Designing an antibody Fv against a bacterial response regulator domain

An arginine at the end of a helix, reached by both antibody chains, is the landmark of this site. The target is a response regulatory domain-containing protein from candidate phyla bacteria. Every structure and binding effect here is a computed estimate, not a measurement.

Target: MRIQRILIVDDSLVIRDVLREFLRGRYEIDTAANASQALAAFARRSPDLILLDIRMPGVDGLSLLRSFRDTGMQVPIFVMTGYASLEVARDALDSGATAYLPKPFDLRHLDRLIADALGTAEVQPTA

Starting design: VH: QVQLQQSGAELVRPGTSVKISCKASGYTFTFALFGWVKQRPGHGLEWIGDIVTGFNVVNYNEKFKGKATLTADTSSSTAYMQLSSLTSEDSAVYFCATVRDDLTYWGQGTTLTVSS VL: DIQMTQSSSSFSVSLGDRTTITCKASEDIESFLAWFQQKPGNAPRLLISGASNLQTGVPSRFSGSGSGKDYTLSITSLQTEDVATYYCQQSFSFLLTFGGGTKLEIK

The predicted pose of the binder on its target:
């Protein structure tokens, strides 16, 4: 099984760094700070899963989610936000998100959700 | 077989604009990243920006904002870079490149000479 | 921006000898590092992707290693056709950036 790739899309360097440090060693990590960089990163290297911040300056994260799905892409997309509501969660899932993760979230919970979404049901090597 | 064929060398006057083309063959152009690179003697290689075809979304190196404009035409499988308000500092060889799954393919380069 | 530094701009190596070229990133780039060879008048040629993945058609005397911020291109048994300038490039994040290049000459 080849090492799997995760694309992290978040305008906060701190959030990208925290997620990257937590996930590295088990996954190859791509990052993007905005929507245009996210599309470029995807075109450059197809991810196996996307972590997407829905609240980024200048771009509606739901619009980016729909753009990924309009390409026919089926990869899991987890939507993250510091603003949580049932309406936002419903909109994200209706737009094709695989999961909705309000911030702050438990990194160990995130790790399990990623493993489940990537179909790795057996014991995974830890780096 | 991926090939990127660039338009020919240009000799132009300061203050004008030029448009360099990069035609792709043997490559899927509907969702692809095409970058542009500047090389002046003694200055190495510099990434100007990239365009995601299909979406026509562009990322610019801040140094080249206002100088370079990237576009693409899916029907002709061609990426373009326009350079405006040319000065002698724009004299260089310009390459297009495409990157997919850690593979990089390069055009042959286009020499631009801006002379007074 | 991620800065890529190649500490040597040039050096001379005897035919048949081993040489190494180093590249340092200002941030951890997760091995998203490529090595290119460029001869005068030509486009760069991809030698190695992902820090260590040798490309098809590239001689086995070339190898890449490293992780984090520090990467190395090795050439064993140097040949005359290896005279060129070598660039590293990170593709971890935008802006994609190159090292300053290392010119390899035969002495």
């Amino acid at each position: 099984m080849r090492i799997q790739r995760i694309l992290i899309v978040d305008d906060s360097l701190v959030i990208r760094d925290v997620l990257r440090e937590f996930l590295r060693g088990r996954y190859e990590i791509d990052t993007a700070a905005n929507a245009s960089q996210a599309l470029a990163a995807f075109a450059r290297r197809s991810p196996d899963l996307i972590l997407l911040d829905i609240r980024m300056p200048g771009v509606d994260g739901l619009s980016l989610l729909r753009s990924f799905r309009d390409t026919g892409m089926q990869v899991p997309i987890f939507v993250m936000t510091g603003y949580a509501s049932l309406e936002v969660a419903r909109d994200a899932l209706d737009s094709g998100a695989t999961a909705y993760l309000p911030k702050p979230f438990d990194l160990r919970h995130l790790d399990r959700l990623i493993a489940d979404a990537l179909g790795t049901a057996e014991v995974q090597p830890t780096a | 077989q991926v090939q990127l064929q660039q338009s020919g060398a240009e000799l132009v006057r300061p203050g004008t604009s030029v448009k360099i083309s990069c035609k792709a063959s043997g490559y899927t152009f509907t969702f692809a990243l095409f970058g542009w690179v500047k090389q002046r003697p003694g200055h190495g290689l510099e990434w100007i920006g990239d365009i995601v075809t299909g979406f026509n979304v562009v990322n610019y190196n801040e140094k080249f904002k206002g100088k370079a404009t990237l576009t693409a035409d899916t029907s002709s499988s061609t990426a373009y870079m326009q350079l405006s308000s040319l000065t002698s500092e724009d004299s260089a060889v310009y390459f297009c490149a495409t990157v997919r799954d850690d593979l990089t393919y390069w055009g042959q380069g286009t020499t631009l000479t801006v002379s007074s | 921006d991620i800065q890529m530094t190649q500490s040597s701009s040039s050096f001379s190596v005897s035919l048949g000898d081993r040489t190494t070229i180093t590249c340092k990133a200002s941030e951890d780039i997760e091995s998203f590092l490529a090595w290119f060879q460029q001869k005068p008048g030509n486009a760069p040629r991809l030698l190695i992707s992902g820090a260590s993945n040798l490309q098809t058609g590239v001689p086995s005397r070339f190898s890449g290693s490293g992780s984090g911020k520090d990467y190395t291109l090795s050439i064993t048994s140097l040949q005359t056709e290896d005279v060129a300038t070598y660039y590293c490039q990170q593709s971890f994040s935008f802006l994609l950036t190159f090292g300053g290049g290392t010119k390899l000459e035969i002495k």

That arginine is Arg44. Binder residues carry H: (heavy) or L: (light) and are numbered sequentially along each chain; unprefixed residues belong to the target. Each design is built on, and compared with, the incumbent, the best design so far.

1. Relative to the incumbent, a design with tryptophan in place of H:Phe55 and leucine in place of H:Asp101 is predicted to bind far worse. H:Phe55, in CDR-H2, lies against Leu39, Ser67 and Thr71. H:Asp101, in CDR-H3, forms a salt bridge with Arg5 and a backbone hydrogen bond with Arg44. No reliable pose emerges, and either added bulk or lost charge could be responsible.

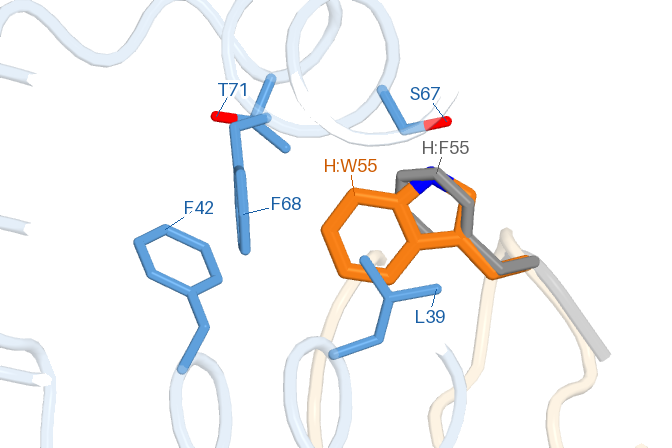
Tryptophan in place of H:Phe55 near Leu39, Ser67 and Thr71, with the old side chain gray, the new orange and target residues blue. In every panel, a dashed line is a polar contact in that particular model; the description keeps to bonds found in a majority of the models.

2. For threonine in place of H:Val57 (CDR-H2) and histidine in place of L:Phe94 (CDR-L3), the predicted change in binding is a large decrease. The valine touches Ser36 and Leu39, the threonine only Leu39. The histidine meets Ser36 rather than Gln37. The binder shifts, losing packing on Ala40 and Ala43, perhaps because more polar side chains seat less well on this helix.

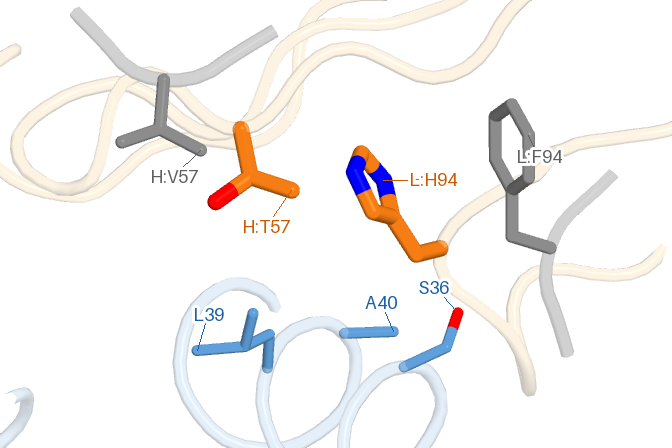
Threonine at H:57 and histidine at L:94 near Ser36, Leu39 and Ala40, with the old binder laid onto the new pose.

3. Proline in place of H:Asp101, with serine in place of L:Glu30 (CDR-L1), appears in the model to impair binding severely. The glutamate pairs with Arg20 and Arg24, so both replacements strip acids from an arginine-rich surface. Proline also lacks a backbone amide hydrogen. The complex has no dependable pose.

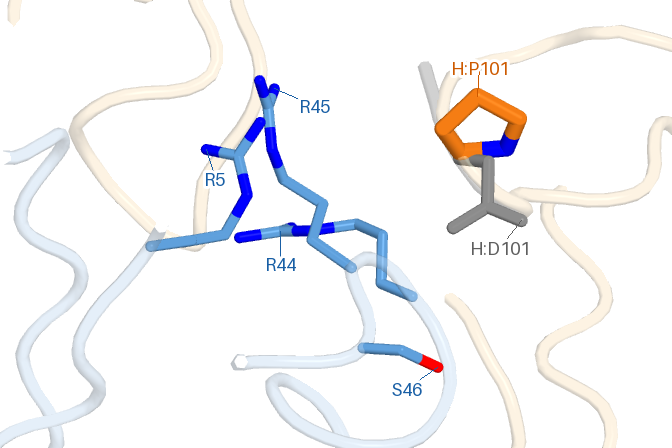
Proline in place of H:Asp101 near Arg5, Arg44, Arg45 and Ser46.

4. Aspartate in place of L:Glu30, with arginine in place of L:Phe32, is expected to raise affinity. The shorter acid keeps Arg24 but releases Arg20. The phenylalanine, also in CDR-L1, rests on Glu28 and Arg45; the arginine still meets Arg45, despite their like charges, and forms a salt bridge with the target's Asp30. That bridge may outweigh the hydrogen bonds L:Ser91 loses to Arg45. This design becomes the incumbent.

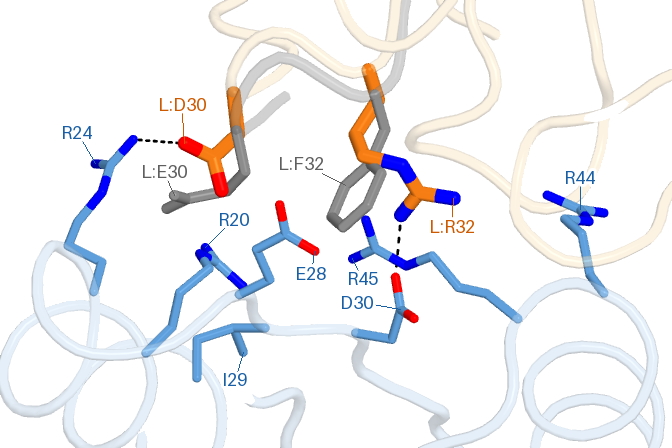
Aspartate at L:30 and arginine at L:32 near the target's Arg20, Arg24, Asp30 and Arg45.

5. With histidine in place of L:Arg32 and arginine in place of L:Leu96 (CDR-L3), the binder is predicted to bind less tightly. Histidine only grazes the target's Asp30. Where leucine packs against Arg44, arginine brings a like charge, and light-chain backbone hydrogen bonds to Arg44 disappear. Both changes plausibly cost something.

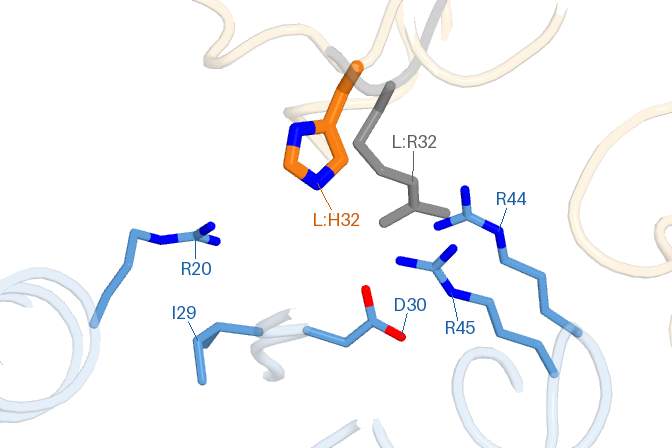
Histidine in place of L:Arg32 near the target's Ile29, Asp30 and Arg45.

6. Relative to the incumbent, valine in place of H:Leu33 (CDR-H1) with proline in place of L:Arg32 probably binds worse, by the prediction. Position H:33 trades Ala40 for Ala43 and Arg44, while H:Phe31 leaves Phe42 and Ala43. Proline hardly reaches Arg45 and cannot keep the salt bridge.

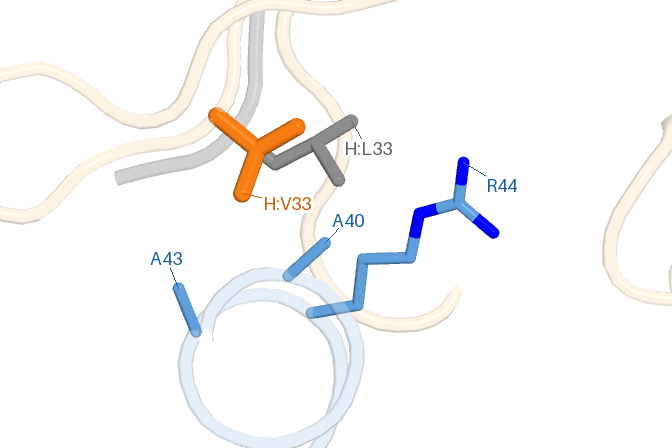
Valine in place of H:Leu33 near Ala40, Ala43 and Arg44.

7. For phenylalanine in place of H:Asp102 (CDR-H3) and glutamate in place of L:Arg32, the computed change in binding is a decrease. The glutamate pairs with Arg45 instead of the target's Asp30. The phenylalanine finds no lasting partner where aspartate bridges Arg5 and Arg45, and H:Asp101 also loses Arg5. The new ion pair apparently cannot repay these losses.

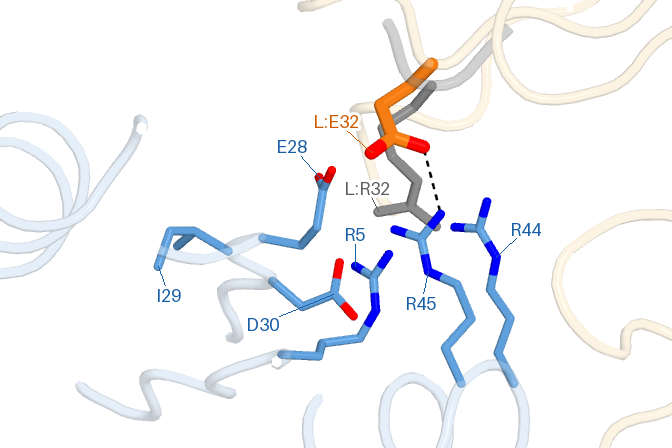
Glutamate in place of L:Arg32 near the target's Arg5, Asp30 and Arg45.

8. Methionine in place of H:Asp50, with asparagine in place of H:Phe55, both in CDR-H2, appears in the model to impair binding greatly. No credible pose is found. H:Asp50 only skirts Ala40 and Arg44, though its charge may matter, and small, polar asparagine is a poor substitute for a ring against Leu39.

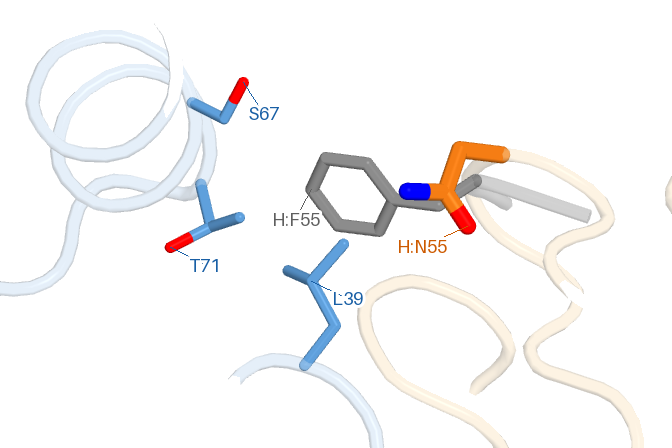
Asparagine in place of H:Phe55 near Leu39, Ser67 and Thr71, with the variant laid onto the earlier pose.

9. Phenylalanine in place of H:Leu33, with tryptophan in place of L:Ser93 (CDR-L3), is expected to raise affinity. The phenylalanine extends from Ala40 to Ala43 and Arg44; small alanines leave room for a flat ring. The tryptophan gives up serine's backbone hydrogen bond to Arg44 but covers Arg16, Thr31, Ala32 and Ala33. Broader packing is the likely benefit, and both replacements enter the incumbent.

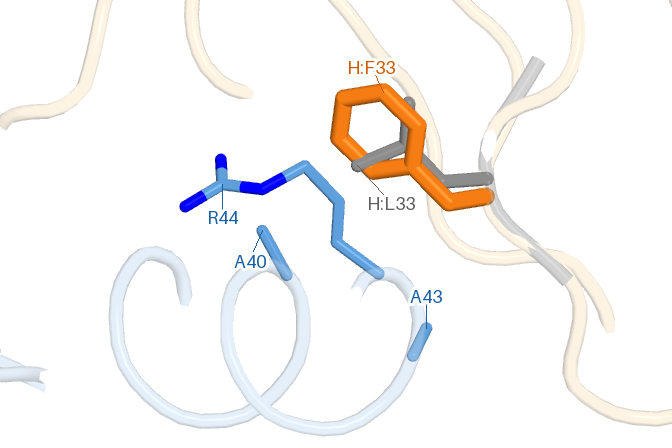
Phenylalanine in place of H:Leu33 near Ala40, Ala43 and Arg44.

10. With glutamate in place of L:Asp30 and tryptophan in place of L:Leu96, the binder is predicted to bind far less tightly. The acid switches from Arg24 to Arg20, and the tryptophan scarcely meets Arg44. Since glutamate is accommodated in the starting design, suspicion falls more on the loss of leucine's fit.

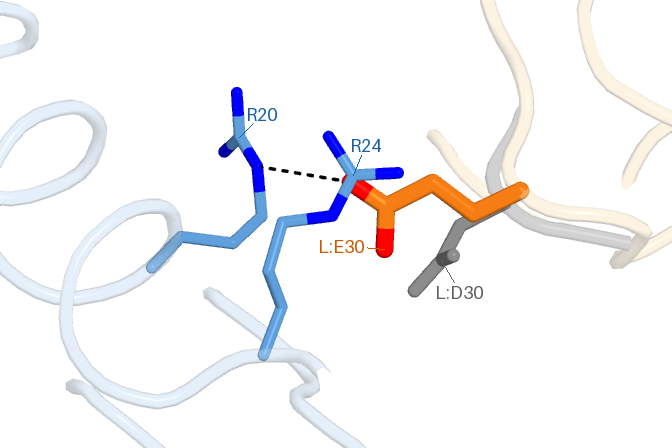
Glutamate in place of L:Asp30 near Arg20 and Arg24.

11. Relative to the incumbent, arginine in place of L:Asp28 (CDR-L1) with leucine in place of L:Arg32 is predicted to bind about the same. L:Arg28 lies against Arg24 without the former salt bridge, and leucine exchanges the bridge to the target's Asp30 for packing on Glu28. In possible compensation, repulsion near Arg44 and Arg45 is relieved, L:Asp30 gains Arg20, and L:Ser91 bonds to Arg45 again. The incumbent stays.

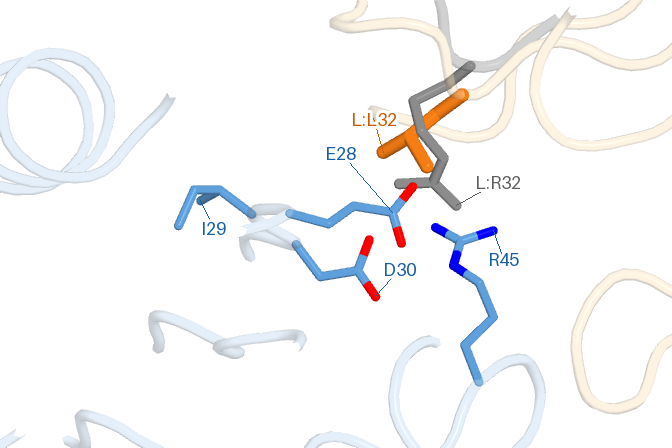
Leucine in place of L:Arg32 near the target's Glu28, Asp30 and Arg45.

12. For tryptophan in place of H:Phe33 and leucine in place of L:Phe94, the predicted change in binding is a decrease. The larger ring covers the same Ala40, Ala43 and Arg44, and leucine keeps Gln37 while adding Ala41. H:Asn59 slips off Gln37 and L:Trp93 off Ala33, but the contacts do not clearly explain the result.

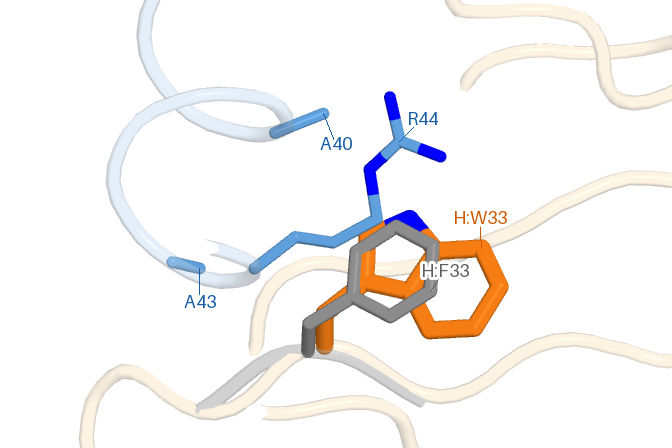
Tryptophan in place of H:Phe33 near Ala40, Ala43 and Arg44.

13. Threonine in place of H:Val57, with serine in place of L:Leu96, appears in the model to impair binding severely. Neither new residue holds a stable contact, so their packing on Ser36, Leu39 and Arg44 is gone. Both add a hydroxyl where the target seems to prefer hydrocarbon.

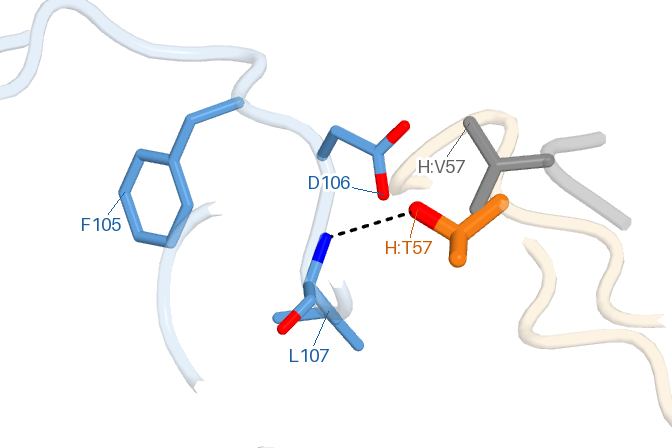
Threonine in place of H:Val57 with the target's Phe105, Asp106 and Leu107, the old binder laid onto the new pose.

14. Tyrosine in place of H:Phe31 (CDR-H1), with serine in place of H:Val58 (CDR-H2), is expected to raise affinity. Either ring rests on Thr71, and position H:58 only brushes Ser36 before and after. The contacts leave the gain unexplained. This design becomes the incumbent.

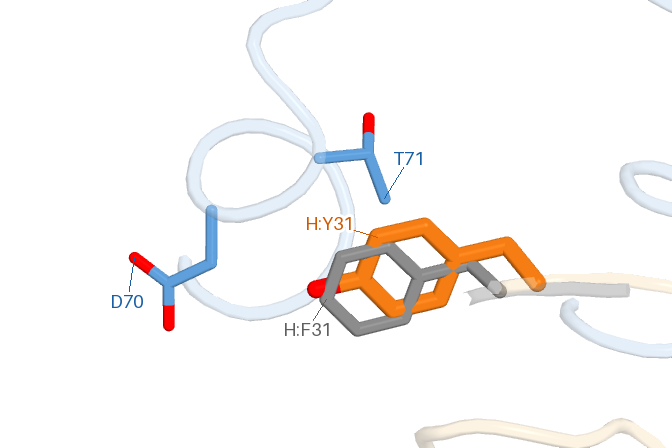
Tyrosine in place of H:Phe31 near Asp70 and Thr71.

15. With lysine in place of H:Arg100 (CDR-H3) and glycine in place of L:Phe94, the binder is predicted to bind about as tightly. Lysine keeps the charge and, like arginine, stays at the fringe of Ala43 and Arg44. Glycine gives up packing on Ala32 and Gln37, which suggests that this ring is dispensable. The incumbent stays.

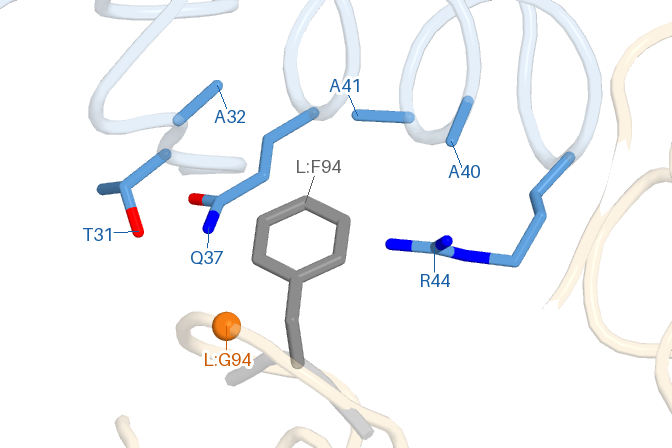
Glycine in place of L:Phe94 near Ala32 and Gln37.

Design 14 is the best overall and is predicted to bind far better than the start, with a confidently modelled interface. It carries H:Tyr31, H:Phe33, H:Ser58, L:Asp30, L:Arg32 and L:Trp93.

Final design: VH: QVQLQQSGAELVRPGTSVKISCKASGYTFTYAFFGWVKQRPGHGLEWIGDIVTGFNVSNYNEKFKGKATLTADTSSSTAYMQLSSLTSEDSAVYFCATVRDDLTYWGQGTTLTVSS VL: DIQMTQSSSSFSVSLGDRTTITCKASEDIDSRLAWFQQKPGNAPRLLISGASNLQTGVPSRFSGSGSGKDYTLSITSLQTEDVATYYCQQSFWFLLTFGGGTKLEIK

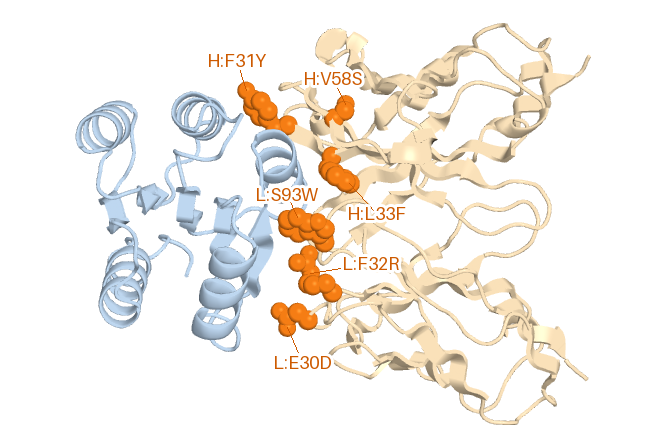
The final complex, target pale blue and binder pale orange, with side chains that differ from the start as orange spheres.

Because replacements come in pairs, lessons about single positions are inferences. The predictions favor nonpolar cover for the helix running from Ser36 to Arg44: phenylalanine at H:33 and H:55, valine at H:52 and H:57, and leucine at L:96, with H:Asn59 hydrogen bonding to Ser36. They also favor tryptophan at L:93 over Thr31 to Ala33, and tyrosine at H:31 against Thr71.

Around that packing, they favor acids facing arginines: H:Asp101 at Arg5, H:Asp102 at Arg45 and L:Asp30 at Arg24. Arginine at L:32 suits the target's Asp30, although leucine serves alongside L:Arg28, and L:94 and H:100 allow some latitude. The predictions argue against removing the CDR-H3 acids, putting polar residues at H:55, H:57 or L:96, and enlarging H:33, H:55 or L:96 to tryptophan.